The starting design is a 65-residue helical minibinder set against 2-amino-4-hydroxy-6-hydroxymethyldihydropteridine pyrophosphokinase from Muribaculaceae.

Target sequence: MNRVQHHEAVISLGSNVVEAEAMLREAIARLRLIGSEIVVSQFYNTPDISGSGKVYGNAVLSGVFGLDAVSLQSRCKDIENSMGRRLSSSCVVIDIDIVVFDGEVIRPVDYGREYFTIGMDYIKAGRLLD

Starting binder sequence: ESFVERVARALMARPGGVAIMLRRKKEIKAIERELGGDPAATRAALKRRYPRSPFLRRLFEEAAQ

The binder's second helix lies along the target, with R23 and R24 forming salt bridges in the acidic patch of target E8 and E37. From the same helix, V18, I20 and L22 rest against target K124, E8 and I123, respectively. In the preceding loop, binder P15 meets target V100, V105 and Y111. Farther along, binder R52 and P54 lie beside the target's N-terminal loop, and binder F55 touches target E8, D102 and G103.

All structures here are modelled, and calculation, not measurement, decides whether binding rises, falls or holds. Each trial mutates the template, meaning the best design so far, and is compared with it.

## Trial 1: R14D

What happens when R14D reverses a charge in the loop before the binder's second helix?

Prediction: Computed binding goes down sharply. The arginine only grazes target G103, yet the aspartate variant cannot be placed reliably on the target. Target D102 and E104 flank that glycine, so repulsion between like charges is a plausible cause.

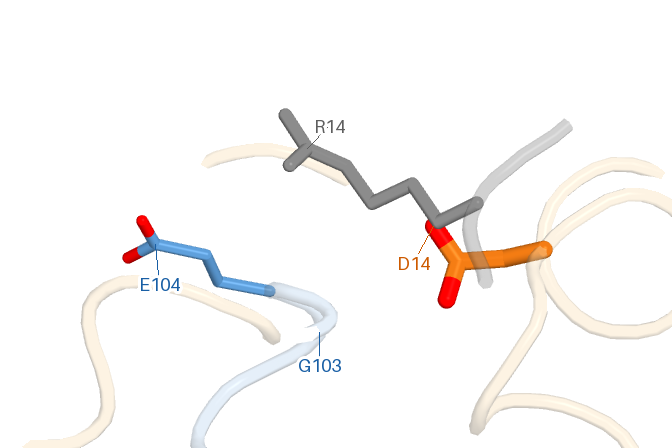
R14D near target G103 and E104, with the old side chain in gray, the new one in orange and target residues in blue. Dashes in these pictures mark polar contacts in a single prediction; the text goes by what most predictions agree on, which may be fewer bonds.

## Trial 2: P15L

How does P15L, one step along the same loop, fare?

Prediction: It is strongly disfavored by the calculation. Proline nestles against target V100, V105 and Y111, whereas leucine leaves the binder without a dependable bound arrangement. Both are nonpolar, which suggests that the site needs the ring's compact shape or its restraint on the backbone.

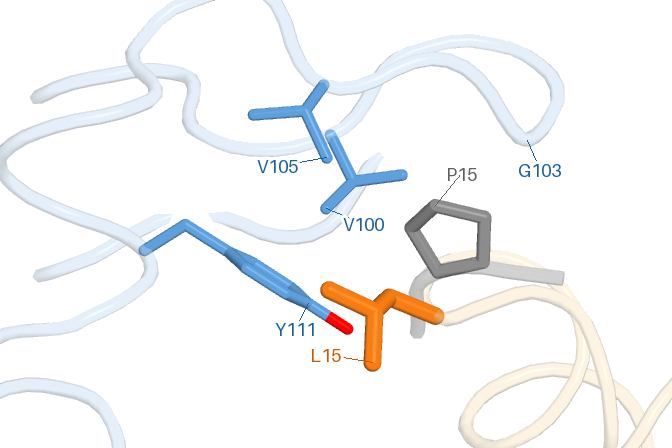
P15L, laid onto the earlier design's pose, with target V100, G103, V105 and Y111.

## Trial 3: P15K

And what of P15K, which puts a long, positive side chain there?

Prediction: Computed binding again drops steeply. Proline's fit against the target's valines and tyrosine gives way to an uncertain placement. A charge probably suits this nonpolar patch poorly, but since leucine is also disfavored, loss of proline is the simpler explanation.

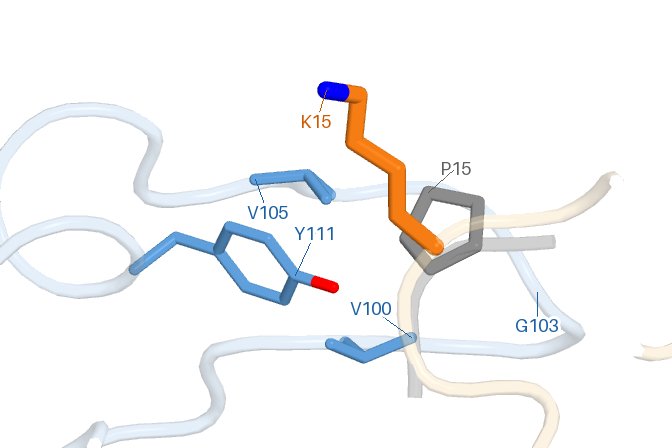
P15K with target V100, G103, V105 and Y111.

## Trial 4: G16F

What follows when G16F adds an aromatic ring to this binder loop?

Prediction: The calculation disfavors it heavily. Glycine lightly brushes target V10, Y111 and M120, and with phenylalanine no convincing complex emerges. Those neighbors are hydrophobic, but there may be no room for a ring, or the loop may need backbone angles that glycine adopts most easily.

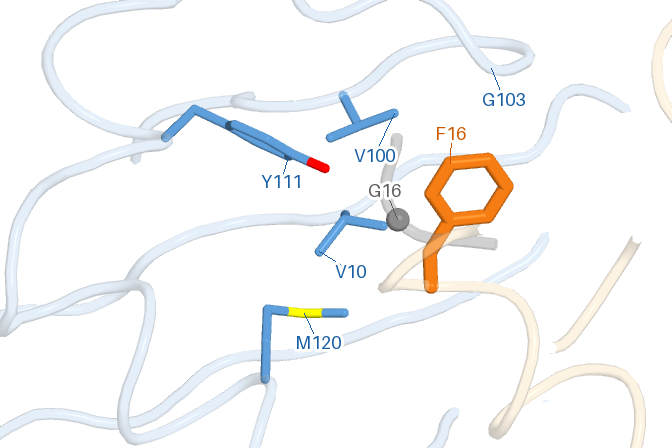
G16F among target V10, V100, G103, Y111 and M120.

## Trial 5: R23T

Moving into the second helix, what does R23T do?

Prediction: Computed binding goes far down. Arginine forms a salt bridge with target E8, hydrogen-bonds to S62 and lies against E37, V39 and G63. The variant has no trustworthy placement, and a short, neutral threonine presumably supplies neither the reach nor the charge for that network.

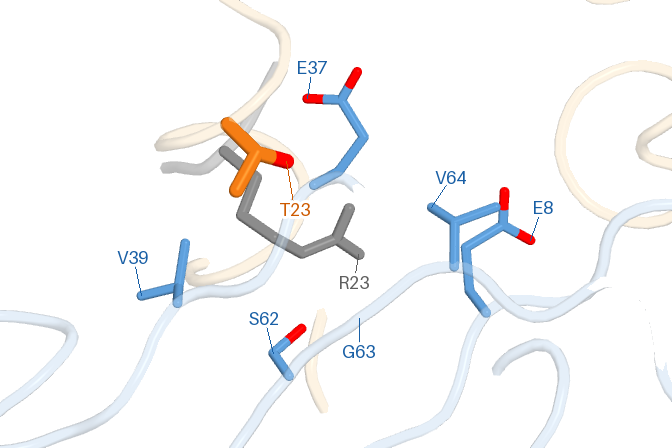
R23T facing target E8, E37, V39, S62 and G63.

## Trial 6: R23N

How does an amide fare at the same position, in R23N?

Prediction: This mutation is also strongly disfavored. Asparagine can donate hydrogen bonds, but it cannot replace arginine's salt bridge to target E8, and the model settles on no clear complex. As with threonine, polarity alone seems insufficient.

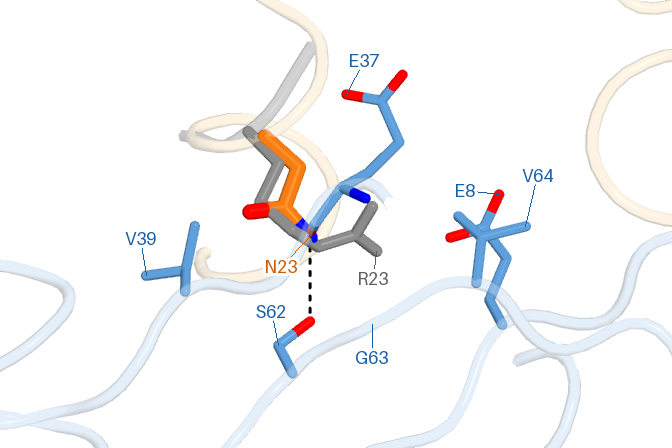
R23N beside target E8, E37, V39, S62 and G63.

## Trial 7: L22K

What if L22K trades a hydrophobic side chain for a charged one on this helix?

Prediction: Computed binding stays about the same. Leucine leans on target I123. Lysine keeps that contact, reaches target K124 and hydrogen-bonds to its backbone. Its hydrocarbon stem may stand in for leucine, but the added contacts bring no clear gain, and the template keeps L22.

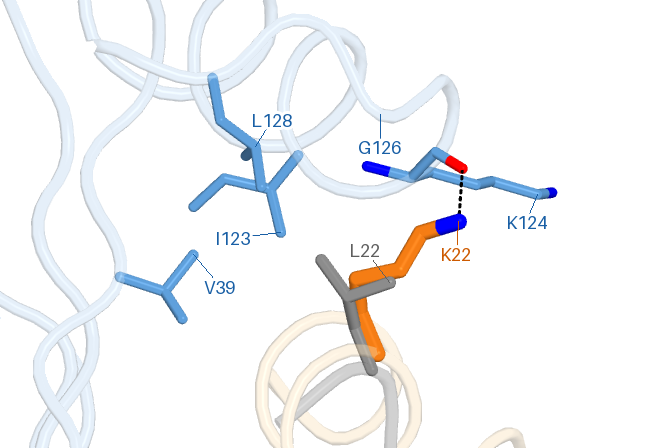
L22K with target V39, I123 and K124.

## Trial 8: R14L

Back in the binder's loop, what is the effect of R14L?

Prediction: The calculation shows no real preference, so R14 stays. Arginine's faint touch on target G103 disappears, and leucine finds no lasting partner. Set beside R14D, this suggests that gaining a negative charge matters much more here than losing a positive one.

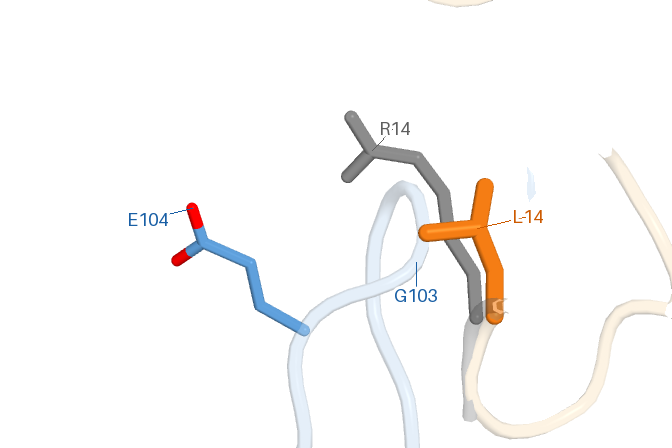
R14L near target G103 and E104.

## Trial 9: A19P

What should we expect from A19P, near the start of the second helix?

Prediction: Computed binding goes up, and A19P enters the template. Alanine only skims target S62, M120 and I123, while proline sits firmly against all three. The ring appears to fill spare space on a largely nonpolar surface. Proline is also often tolerated in a helix's first turn, where its missing amide hydrogen costs little.

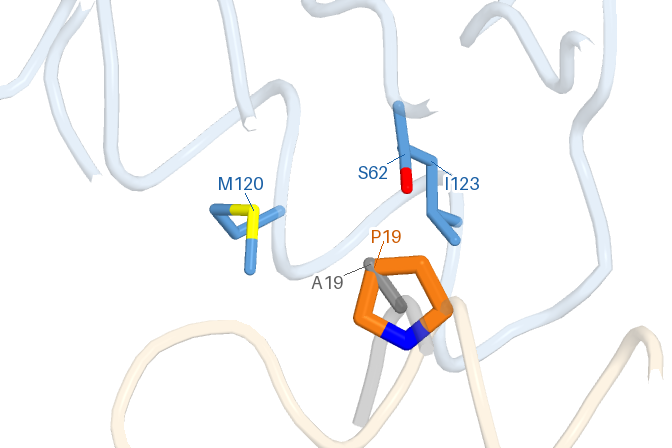
A19P with target S62, M120 and I123.

## Trial 10: R14Y and F55N

How do R14Y in the loop and F55N in the fourth helix fare together?

Prediction: The pair is disfavored by the calculation and is not kept. In the current template, R14 forms a salt bridge with target E104. Tyrosine instead touches target G103 and hydrogen-bonds to the backbone of D102 and G103. Binder F55 covers those same two residues, while asparagine contacts only D102, hydrogen-bonding to its backbone.

Elsewhere, binder L22 gains target V39 and binder P15 loses target V100. The new hydrogen bonds may not repay the lost salt bridge and aromatic contact, but neither mutation can be blamed alone.

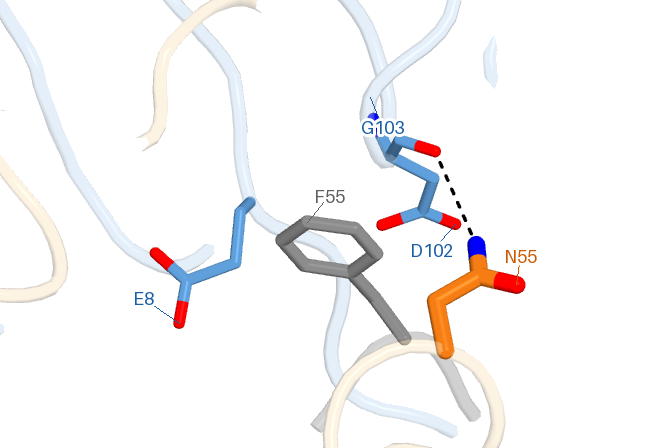
F55N with target E8, D102 and G103.

## Trial 11: L35S

What comes of L35S, much farther along the second helix?

Prediction: The calculation favors it, and it is carried forward. Neither leucine nor serine keeps up any contact with the target, so the contacts do not explain the gain. An indirect effect on the binder's fold is possible.

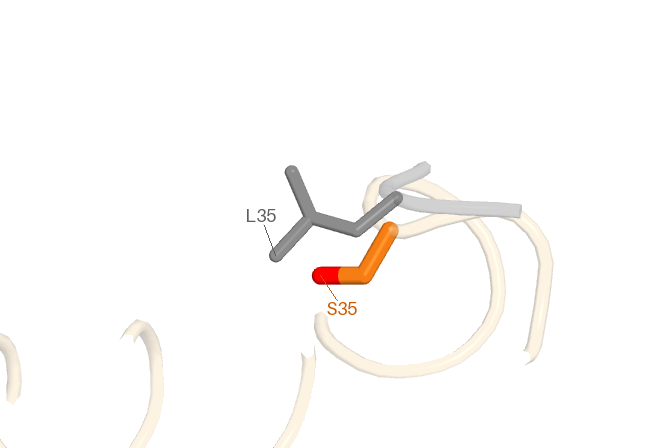
L35S, with no target residue close enough to be drawn.

## Trial 12: P15Y and P19Y

What happens when P15Y and P19Y turn two binder prolines into tyrosines?

Prediction: Computed binding falls a long way, and both prolines stay. In the template, P15 fits against target V100, G103, V105 and Y111, and P19 against target S62, M120 and I123. The double mutant cannot be positioned with confidence. Bulky rings may crowd both sites, though the earlier replacements of P15 suggest that losing it could be enough. The effect of P19Y alone is unknown.

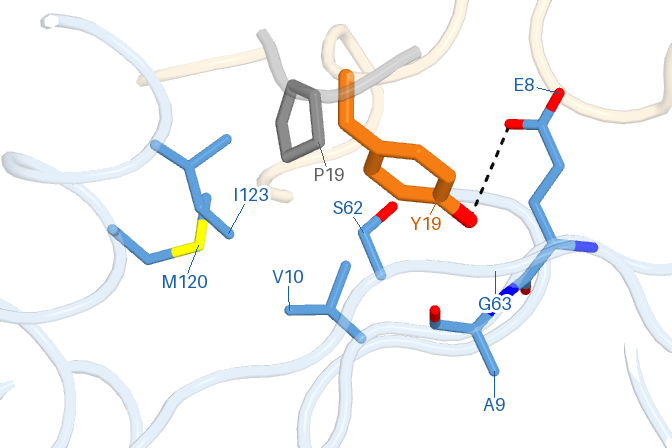
P19Y among target E8, V10, S62, M120 and I123.

## Trial 13: L11A

How does the design respond when L11A trims a side chain in its first helix?

Prediction: Computed binding is essentially unchanged, and the template keeps L11. Neither side chain engages the target consistently. Elsewhere, binder F55 picks up target E8, while binder R58 gains a hydrogen bond to the backbone of target D102 and a salt bridge with target E104. Extra modelled contacts evidently need not mean stronger predicted binding.

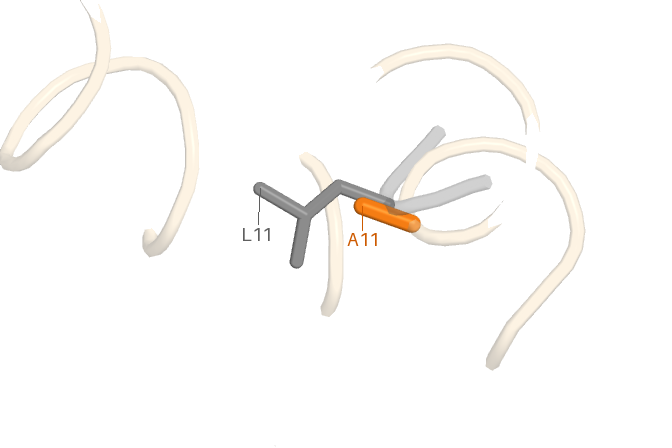
L11A, with no target residue near enough to show.

## Trial 14: K47E

What does the charge reversal K47E do in the binder's third helix?

Prediction: Computed binding rises, and K47E joins the template. Position 47 has no stable contact with the target before or after. However, binder P51 gains a backbone hydrogen bond to target H6, binder R52 meets target Q5, and binder F55 meets target E8. The mutation may help seat the following loop, though that link is indirect.

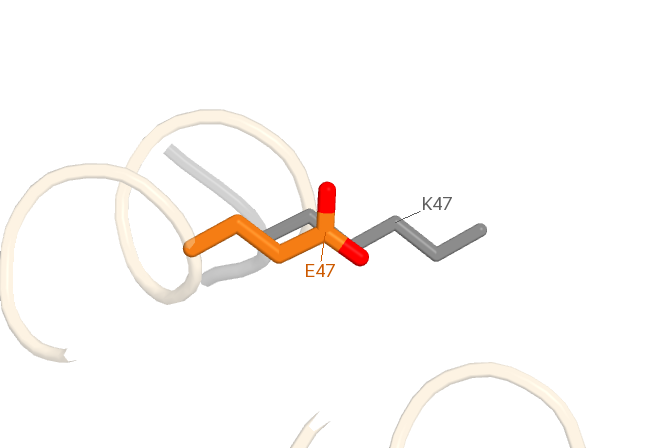
K47E, with no target residue within drawing distance.

## Trial 15: L11A and L59V

What if L11A returns, paired with L59V in the fourth helix?

Prediction: The pair is favored by the calculation, and both mutations are kept. Neither position holds on to the target in either form. Binder P54 shifts from target Q5 to D102, and binder P19 and L22 both lose target I123. Smaller side chains may let the helices settle differently. L11A alone is neutral on an earlier template, but L59V is never tried alone, so the credit stays with the pair.

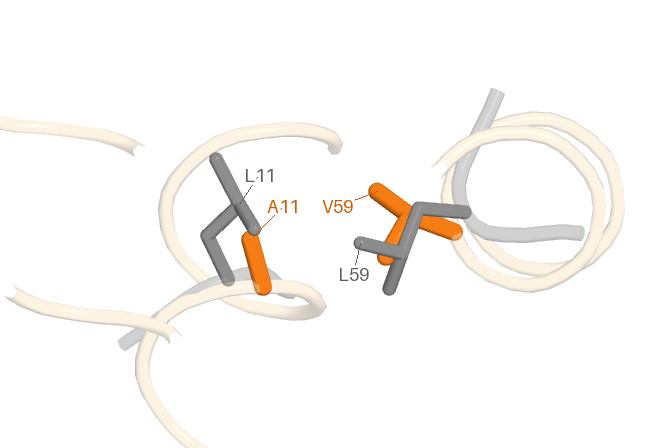
L11A and L59V, with no target residue close enough to appear.

## Trial 16: R23Y

How does R23Y, a large aromatic side chain in the second helix, compare?

Prediction: Computed binding goes down greatly, and R23 stays. Arginine here forms salt bridges with target E8 and E37 and hydrogen-bonds to S62 and the E37 backbone. Tyrosine still lies against target E37 and V39 but makes none of those polar links. Binder P19 regains target I123, while binder P51 and P54 lose target H6 and D102, respectively. Together with threonine and asparagine, this points to a need for both length and positive charge.

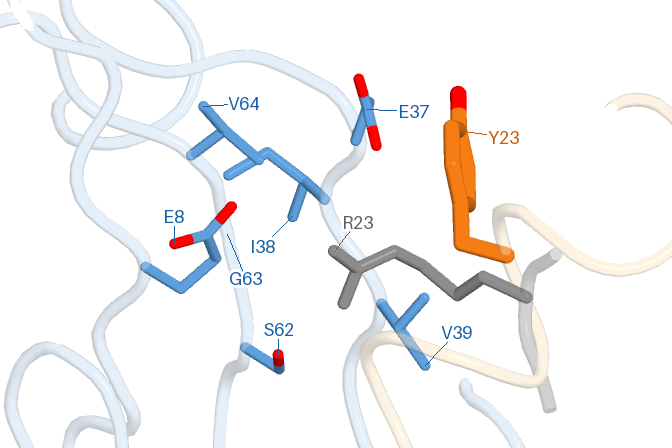
R23Y facing target E8, E37, V39 and S62.

## The resulting design

The best design overall comes from trial 15 and carries L11A, A19P, L35S, K47E and L59V. Its computed binding is far above that of the start, and its interface is predicted with confidence.

Final binder sequence: ESFVERVARAAMARPGGVPIMLRRKKEIKAIERESGGDPAATRAALERRYPRSPFLRRVFEEAAQ

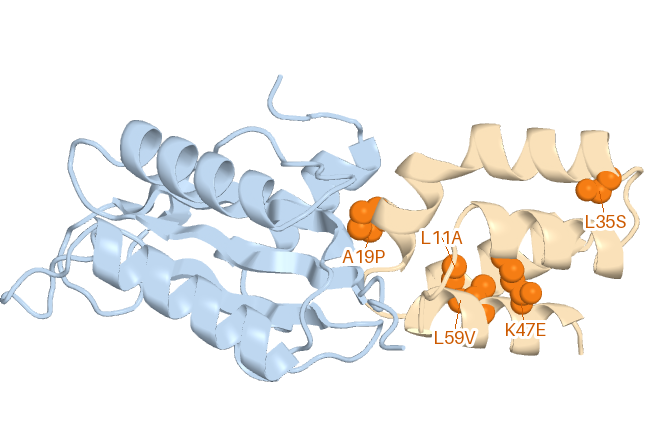
The whole final complex, with the target in pale blue, the binder in pale orange and side chains that differ from the start as orange spheres.

## What does this target want from a binder?

The predictions favor a long, positive side chain at binder position 23, where arginine ties together target E8, E37 and S62. They also favor compact prolines at two largely nonpolar patches: P15 against target V100, V105 and Y111, and P19 against target S62 and M120. Between these, binder position 16 does much better as glycine than as phenylalanine. Position 22 accepts leucine or lysine.

Other binder residues complete the modelled interface, although none is tested alone. R24 adds salt bridges to target E8 and E37, and binder P51 and R52 hydrogen-bond to the target's N-terminal loop. Binder P54, F55 and R58 bring ring contacts and positive charge to the target loop from D102 to E104.

Away from the interface, the predictions favor S35, E47 and the pairing of A11 with V59, probably for reasons particular to this binder's fold. They argue against an acidic residue at binder position 14, replacing P15, adding bulk at 16, putting a neutral side chain at 23, and combining R14Y with F55N.